Side-Chain Substitutions in an Antibody Against a RelE/ParE Family Toxin

A tryptophan near the C terminus marked one edge of the binding site on a type II toxin-antitoxin system RelE/ParE family toxin from the Patescibacteria group. A series of antibody Fv variants was ranked against this largely helical surface. Structures and outcomes alike were computed, so every statement about binding is a prediction from a modeled interface.

Target sequence: MNDPEKLFRKISGKERILLVSLVDDILTKKKGLNIKKLENSDFYRCRKGRFRIIFHHEKNNIIIDSIKLRRENTYKDLKWTSLNWKNI

Starting Fv: VH: EVQLVQSGAEVKKPGSSVKVSCKASGYTSKIYILSWVRQAPGQGLEWMGVIVPAFGATNYAQKFQGRVTITADESTSTAYMELSSLRSEDTAVYYCARFDLSGKVGPYYWGQGTLVTVSS VL: NFMLTQPHSVSESPGKTVTISCTRSSGKIEGNGVQWYQQRPGSAPTTVIYEGSKRPSGVPDRFSGSIDSSSNSASLTISGLKTEDEADYYCQSRENDKLIYVFGGGTKLTVL

Predicted starting complex, target first:
């Protein structure tokens, strides 16, 4: 079960602000973001601070697929990556 | 379409607090940014702070740090702004303004404004 | 933080075109979102331009917005001016990475 509350328990208030700003930057296609297309996929990854945001394009829209947090044990990203922005 | 309806006008004494509400209705998203903005008589718009409930994020203008608290109750789709230690210069119309941050980002929607008068 | 500077007032005749500038003092205006708000006397603001150049539904296409990266400014252009356009206009942008929002000082548009 992926639960946004589990992510937010692991980050500070300042990191939450950074995350919101980063999501907004991605959705508005801000220039200068650290973005890479993931090999053999239609997904892109944006890096900033401890955050890795996976997204893809649908027509002219950007769809956030997952938010990953870089920590010492980052392999757990899959347990909280199911936040679907489209359902909100 | 999002509609924002704010609580009614208030008259307050110096040193007291005021809590203004902003209720959203119509089509809404769980991921949104909501700001509180005030406008003193004859003056421009002044940003006070922001809340993003889905991320548990708040931030306040330095001028209001320590006096303002912004909260949200998602069960009632209502945001609140509380301003403490009121002074006469806090007399203003207080607005909420909101846009949804989901994949269909729309323009800001504004509440009708709430006049807060601070007088002795 | 940064400032957004607007002219205090502008005026122009009906049918003509006016441009209202919004210059950012530090940091790039490009890529940080620029909103334009119209406020008629006694009313709440309404959005006429968002994300630099997009119009909300119901806003006439004679309202347009643009960004000039070289002067670090945004502009609101209103063509075919009508007396109903007489209002105060505010630009707004944000500080990168901090969720800090800044309004310009406002511009009073008079339509003679």

HC and LC denote the antibody's heavy and light chains, and each chain is numbered sequentially.

Round 1 made HC L101F, at a CDR-H3 leucine that lay against target Asp24 and Leu27. Per the model, binding moved sharply downward from the start. No reliable complex emerged, though the rigid ring may have been too bulky for this spot.

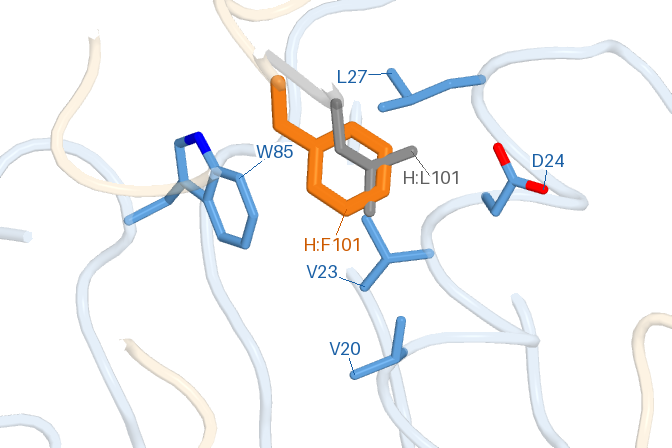
HC L101F near target Asp24 and Leu27, with the old side chain gray, the new one orange and target residues blue. The close-ups each come from a single predicted structure, whose polar contacts are dashed; the description keeps to bonds found in a majority of the models.

Round 2 made LC R94Q, at a CDR-L3 arginine that formed salt bridges with target Asp24 and Asp25. The substitution left the predicted hold much looser. The antibody could not be placed with confidence, plausibly because neutral glutamine could not balance the adjacent carboxylates.

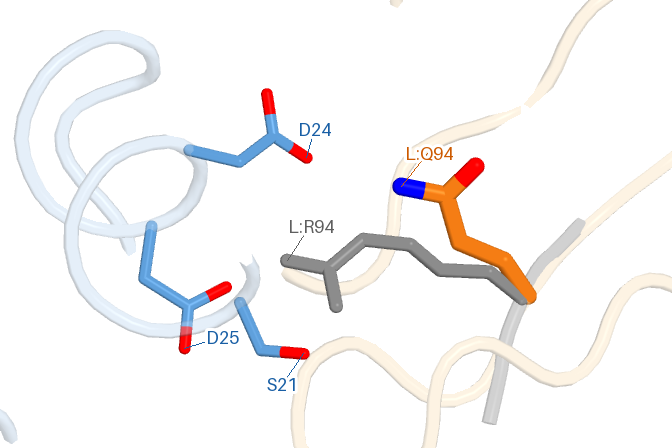
LC R94Q, laid onto the earlier pose, near target Ser21, Asp24 and Asp25.

Round 3 combined LC R94T, at the same salt-bridging arginine, with LC L99I, whose leucine contacted target Ile17 and Val20. With both in place, computed binding fell steeply. The pose was uncertain. Lost charge was a likely cause, but the isoleucine's share could not be separated.

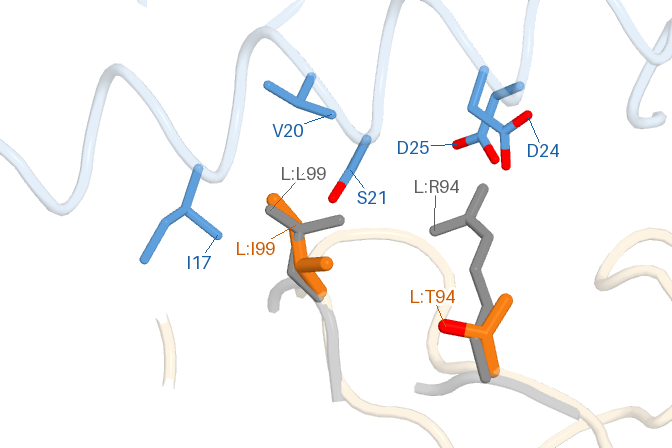
LC R94T and L99I, laid onto the earlier pose, near target Ile17, Val20, Asp24 and Asp25.

Round 4 paired HC I33L with LC K98I. The original isoleucine grazed target Val20, and the lysine grazed target Ile17 and Ser21. Modeling suggested far poorer binding. It gave no dependable structure, and such marginal contacts did not explain the loss.

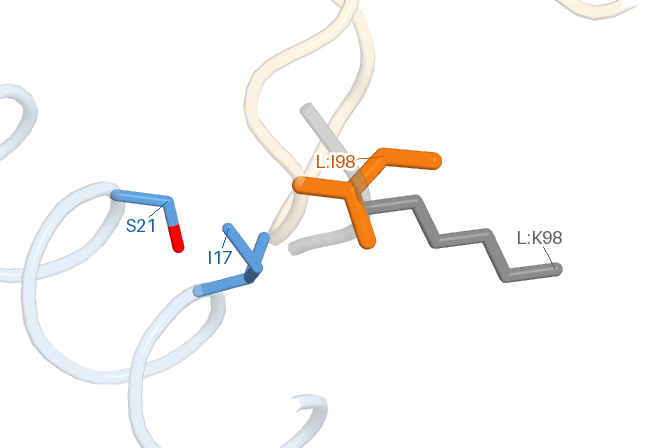
LC K98I near target Ile17 and Ser21.

Round 5 joined HC V52A, at a CDR-H2 valine resting on target Val20, with LC G31D, at a CDR-L1 glycine just reaching target Lys30. The pair strengthened the predicted association and became the running best. HC Ala52 still met Val20, LC Asp31 remained peripheral, and target Ser21 gained packing from LC Arg94 and a backbone hydrogen bond with LC Lys98. The smaller alanine may have let the antibody settle closer, or the aspartate may have attracted the target lysine; neither was tested alone.

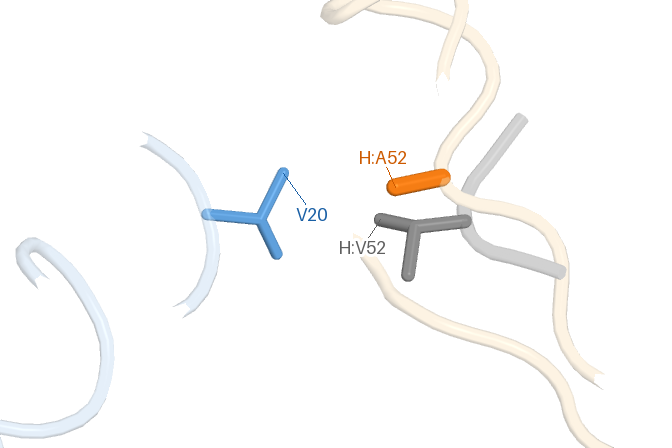
HC V52A near target Val20.

Round 6 made HC I33V, shortening the CDR-H1 isoleucine that skimmed target Val20. It neither helped nor hurt computed binding and was not kept. Valine touched just as lightly, suggesting that the missing methyl group had contributed little.

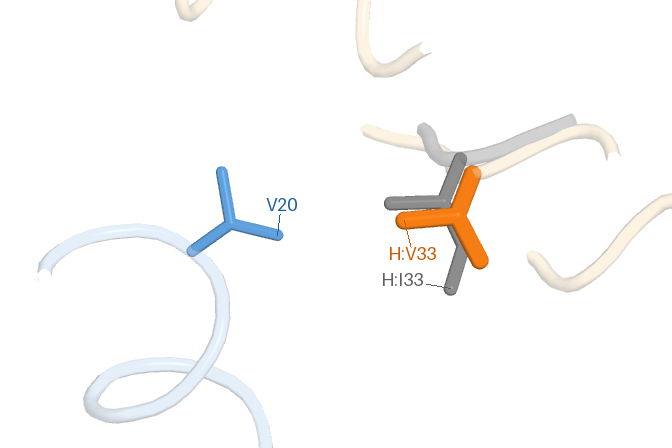
HC I33V near target Val20.

Round 7 combined HC F55I with LC R94T. The CDR-H2 phenylalanine sat among target Phe8, Leu19, Val20, Val23 and Trp85, while the arginine engaged target Ser21, Asp24 and Asp25. Per the model, binding moved far below the running best. No trustworthy pose remained, and blame could not be divided between the lost ring and the lost charge.

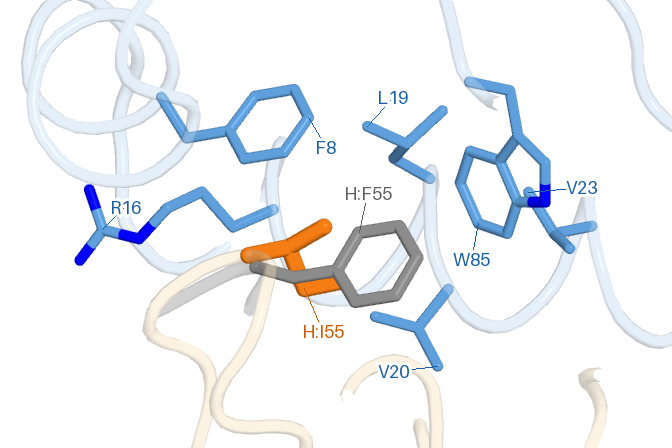
HC F55I, laid onto the earlier pose, near target Phe8, Leu19, Val20, Val23 and Trp85.

Round 8 made HC G103S, at a CDR-H3 glycine that brushed target Leu27, Asn61, Ile62 and Ile63. It left the predicted hold about as it was, so glycine stayed. Serine kept those faint contacts, and HC Val105 gained packing against target Thr28. The hydroxyl apparently had room but no useful partner.

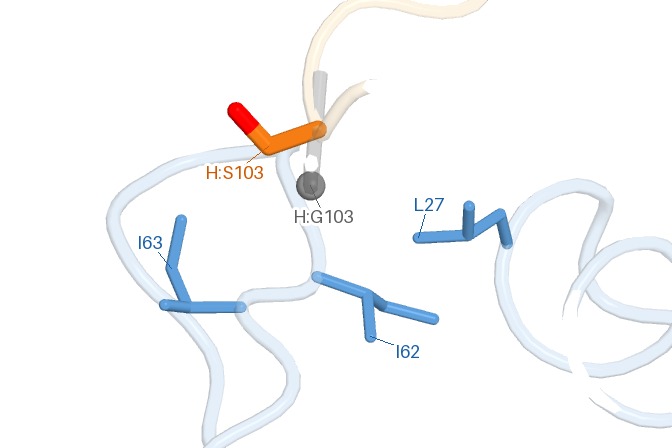
HC G103S near target Leu27, Ile62 and Ile63.

Round 9 made HC F55W, enlarging the ring in the hydrophobic patch around target Phe8 and Trp85. With tryptophan in place, modeled binding fell heavily. The complex was poorly defined, perhaps because the patch could not accommodate an indole.

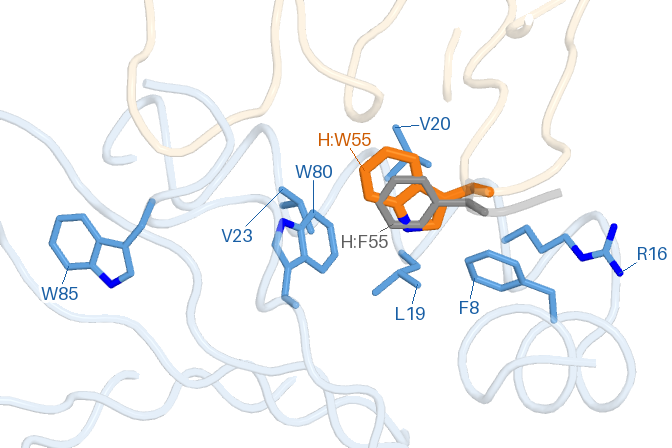
HC F55W near target Phe8, Leu19, Val23, Trp80 and Trp85.

Round 10 made LC R94Y, replacing the arginine that met target Ser21, Asp24 and Asp25. The calculation suggested much poorer binding. Tyrosine formed no salt bridges and only grazed Asp24. LC Asn96 traded its hydrogen bond to target Lys30 for one to Asp24 and leaned on Ser21, LC Lys98 lost its bond to that serine, and HC Asn59 left target Ile17. Losing the charge seemed to unsettle the wider interface.

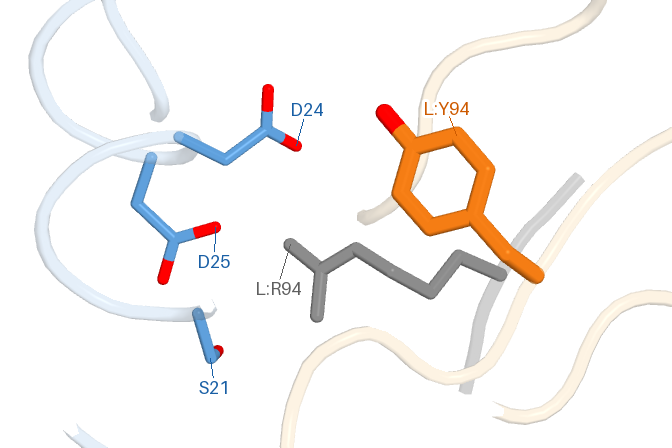
LC R94Y near target Ser21, Asp24 and Asp25.

Round 11 repeated LC R94Q, now on the running best from round 5, where the arginine touched target Ser21 as well as both aspartates. It again greatly weakened the predicted association. No convincing pose was found, implying that the need for charge persisted.

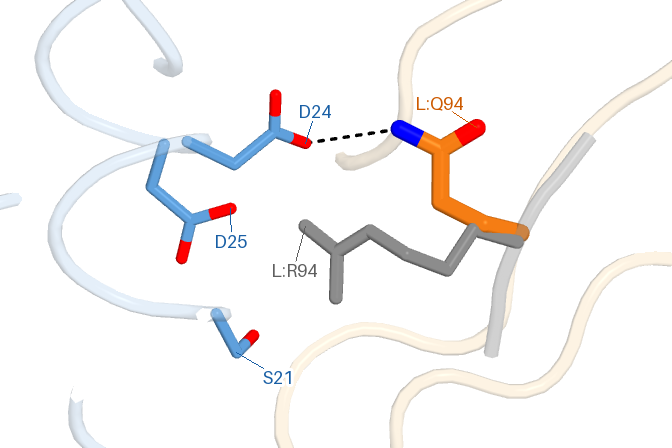
LC R94Q near target Ser21, Asp24 and Asp25.

Round 12 made LC K98V, at the CDR-L3 lysine that shared a backbone hydrogen bond with target Ser21. It helped computed binding and was carried forward. Valine itself scarcely reached target Ile17 and Ser21, but LC Asp97 took over the backbone bond and LC Leu99 packed against the serine. The benefit was probably indirect, with the beta-branched residue adjusting the loop.

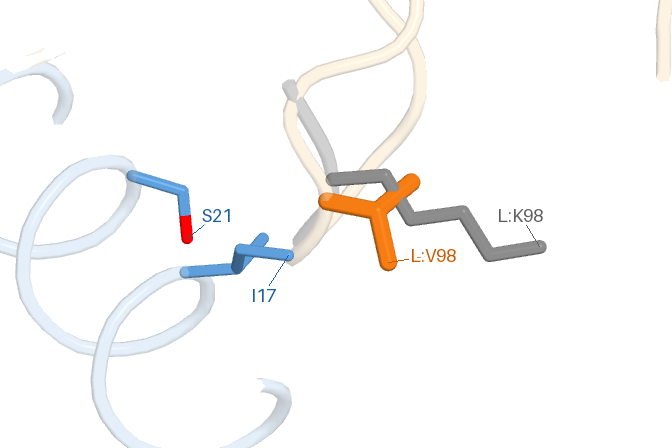
LC K98V near target Ile17 and Ser21.

Round 13 made HC G56R, at a CDR-H2 glycine with a backbone hydrogen bond to target Arg16. Per the model, binding moved upward, giving a new running best. Arginine preserved that bond, lay against target Phe8 and Arg16, and formed a salt bridge with target Glu5. HC Ile33 and HC Phe55 also gained packing against target Val20 and Ile88, respectively. The long side chain likely supplied both nonpolar surface and a complementary charge.

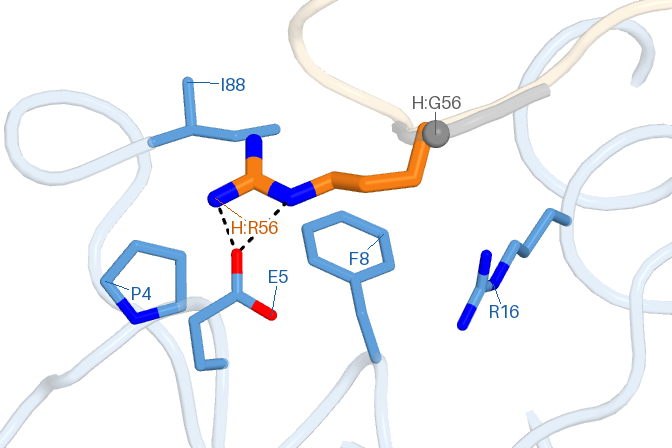
HC G56R near target Glu5, Phe8 and Arg16.

Round 14 paired HC V105I, at the CDR-H3 valine against target Leu27 and Thr28, with LC R94A, at the arginine bridging target Asp24 and Asp25. Together they left the expected hold far looser. The model settled on no clear pose. Losing the salt bridges could have sufficed, so the isoleucine's effect remained unknown.

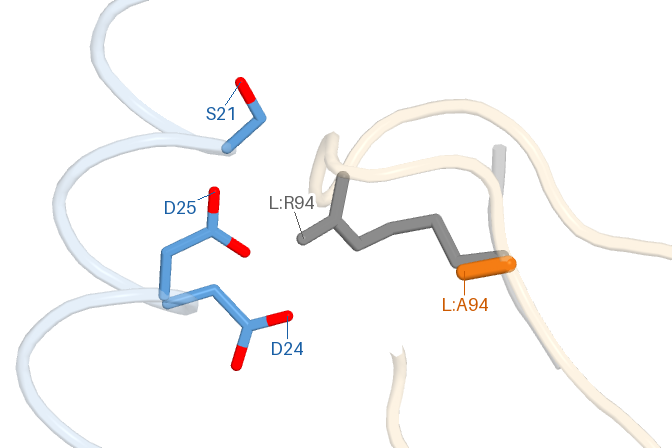
LC R94A, laid onto the earlier pose, near target Ser21, Asp24 and Asp25.

Round 15 combined LC R94K, again opposite the aspartate pair, with LC N96H, whose asparagine hydrogen-bonded to target Lys30. Predicted binding stayed roughly level, and neither was kept. Lysine retained both salt bridges, while histidine bonded to target Asp25 and rested on Lys30. LC Glu30 gained a salt bridge to Lys30 and LC Asn32 a hydrogen bond to Asp25, but contacts with target Ser21 and the backbone bond to target Arg16 were lost. Lysine appeared an adequate stand-in, at least alongside histidine.

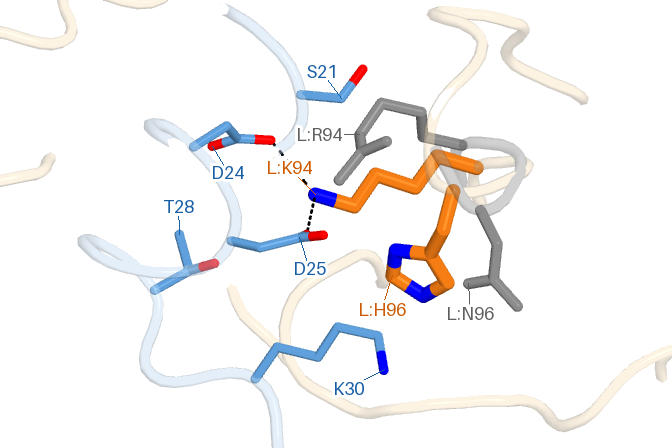
LC R94K and N96H near target Asp24, Asp25 and Lys30.

Round 16 joined HC A54I with LC D97G. The alanine skimmed target Phe8 and Ile88. The aspartate touched target Leu18, made a backbone bond with Ser21 and paired with Lys48, although it lay near the like-charged Asp25. The substitutions badly hurt modeled binding. Isoleucine reached target Pro4 and LC Asp31 gained a backbone bond to target Lys30, but glycine kept only faint contacts and HC Phe55 lost Ile88. The missing salt bridge, the added bulk, or both may have been responsible.

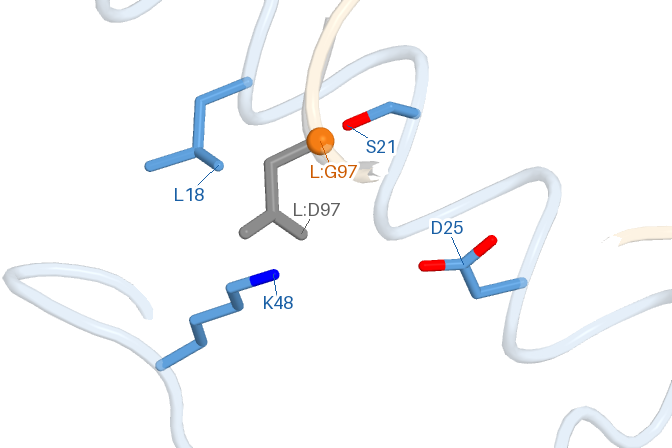
LC D97G near target Leu18, Ser21, Asp25 and Lys48.

The best design overall was that of round 13, carrying HC V52A and G56R with LC G31D and K98V. Its predicted binding was far better than the start's, and its interface was modeled confidently.

Final Fv: VH: EVQLVQSGAEVKKPGSSVKVSCKASGYTSKIYILSWVRQAPGQGLEWMGVIAPAFRATNYAQKFQGRVTITADESTSTAYMELSSLRSEDTAVYYCARFDLSGKVGPYYWGQGTLVTVSS VL: NFMLTQPHSVSESPGKTVTISCTRSSGKIEDNGVQWYQQRPGSAPTTVIYEGSKRPSGVPDRFSGSIDSSSNSASLTISGLKTEDEADYYCQSRENDVLIYVFGGGTKLTVL

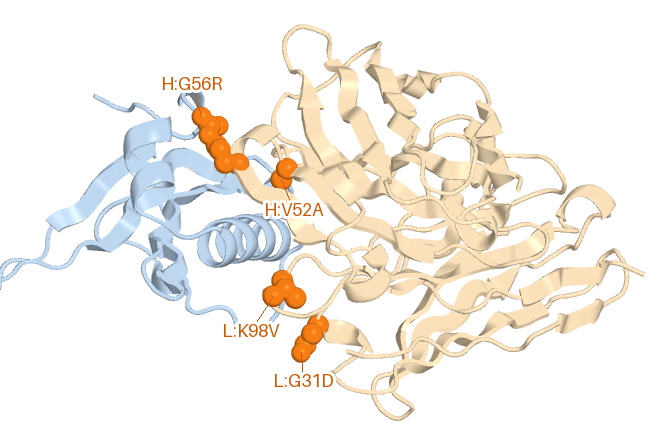
The final complex, with the target pale blue, the antibody pale orange and side chains differing from the start as orange spheres.

The predictions favored a positive charge at LC position 94, facing target Asp24 and Asp25: arginine, or possibly lysine. They favored phenylalanine at HC position 55 in the patch beside target Trp85, leucine at HC position 101 against target Leu27, and arginine at HC position 56 reaching target Glu5. Valine at LC position 98 was preferred to lysine, apparently helping its neighbors meet target Ser21, and HC Ala52 with LC Asp31 was favored as a pair. The changes to avoid were neutral residues at LC position 94 and larger aromatic side chains at HC positions 55 and 101. Less certainly, the predictions argued against removing LC Asp97 and its salt bridge to target Lys48.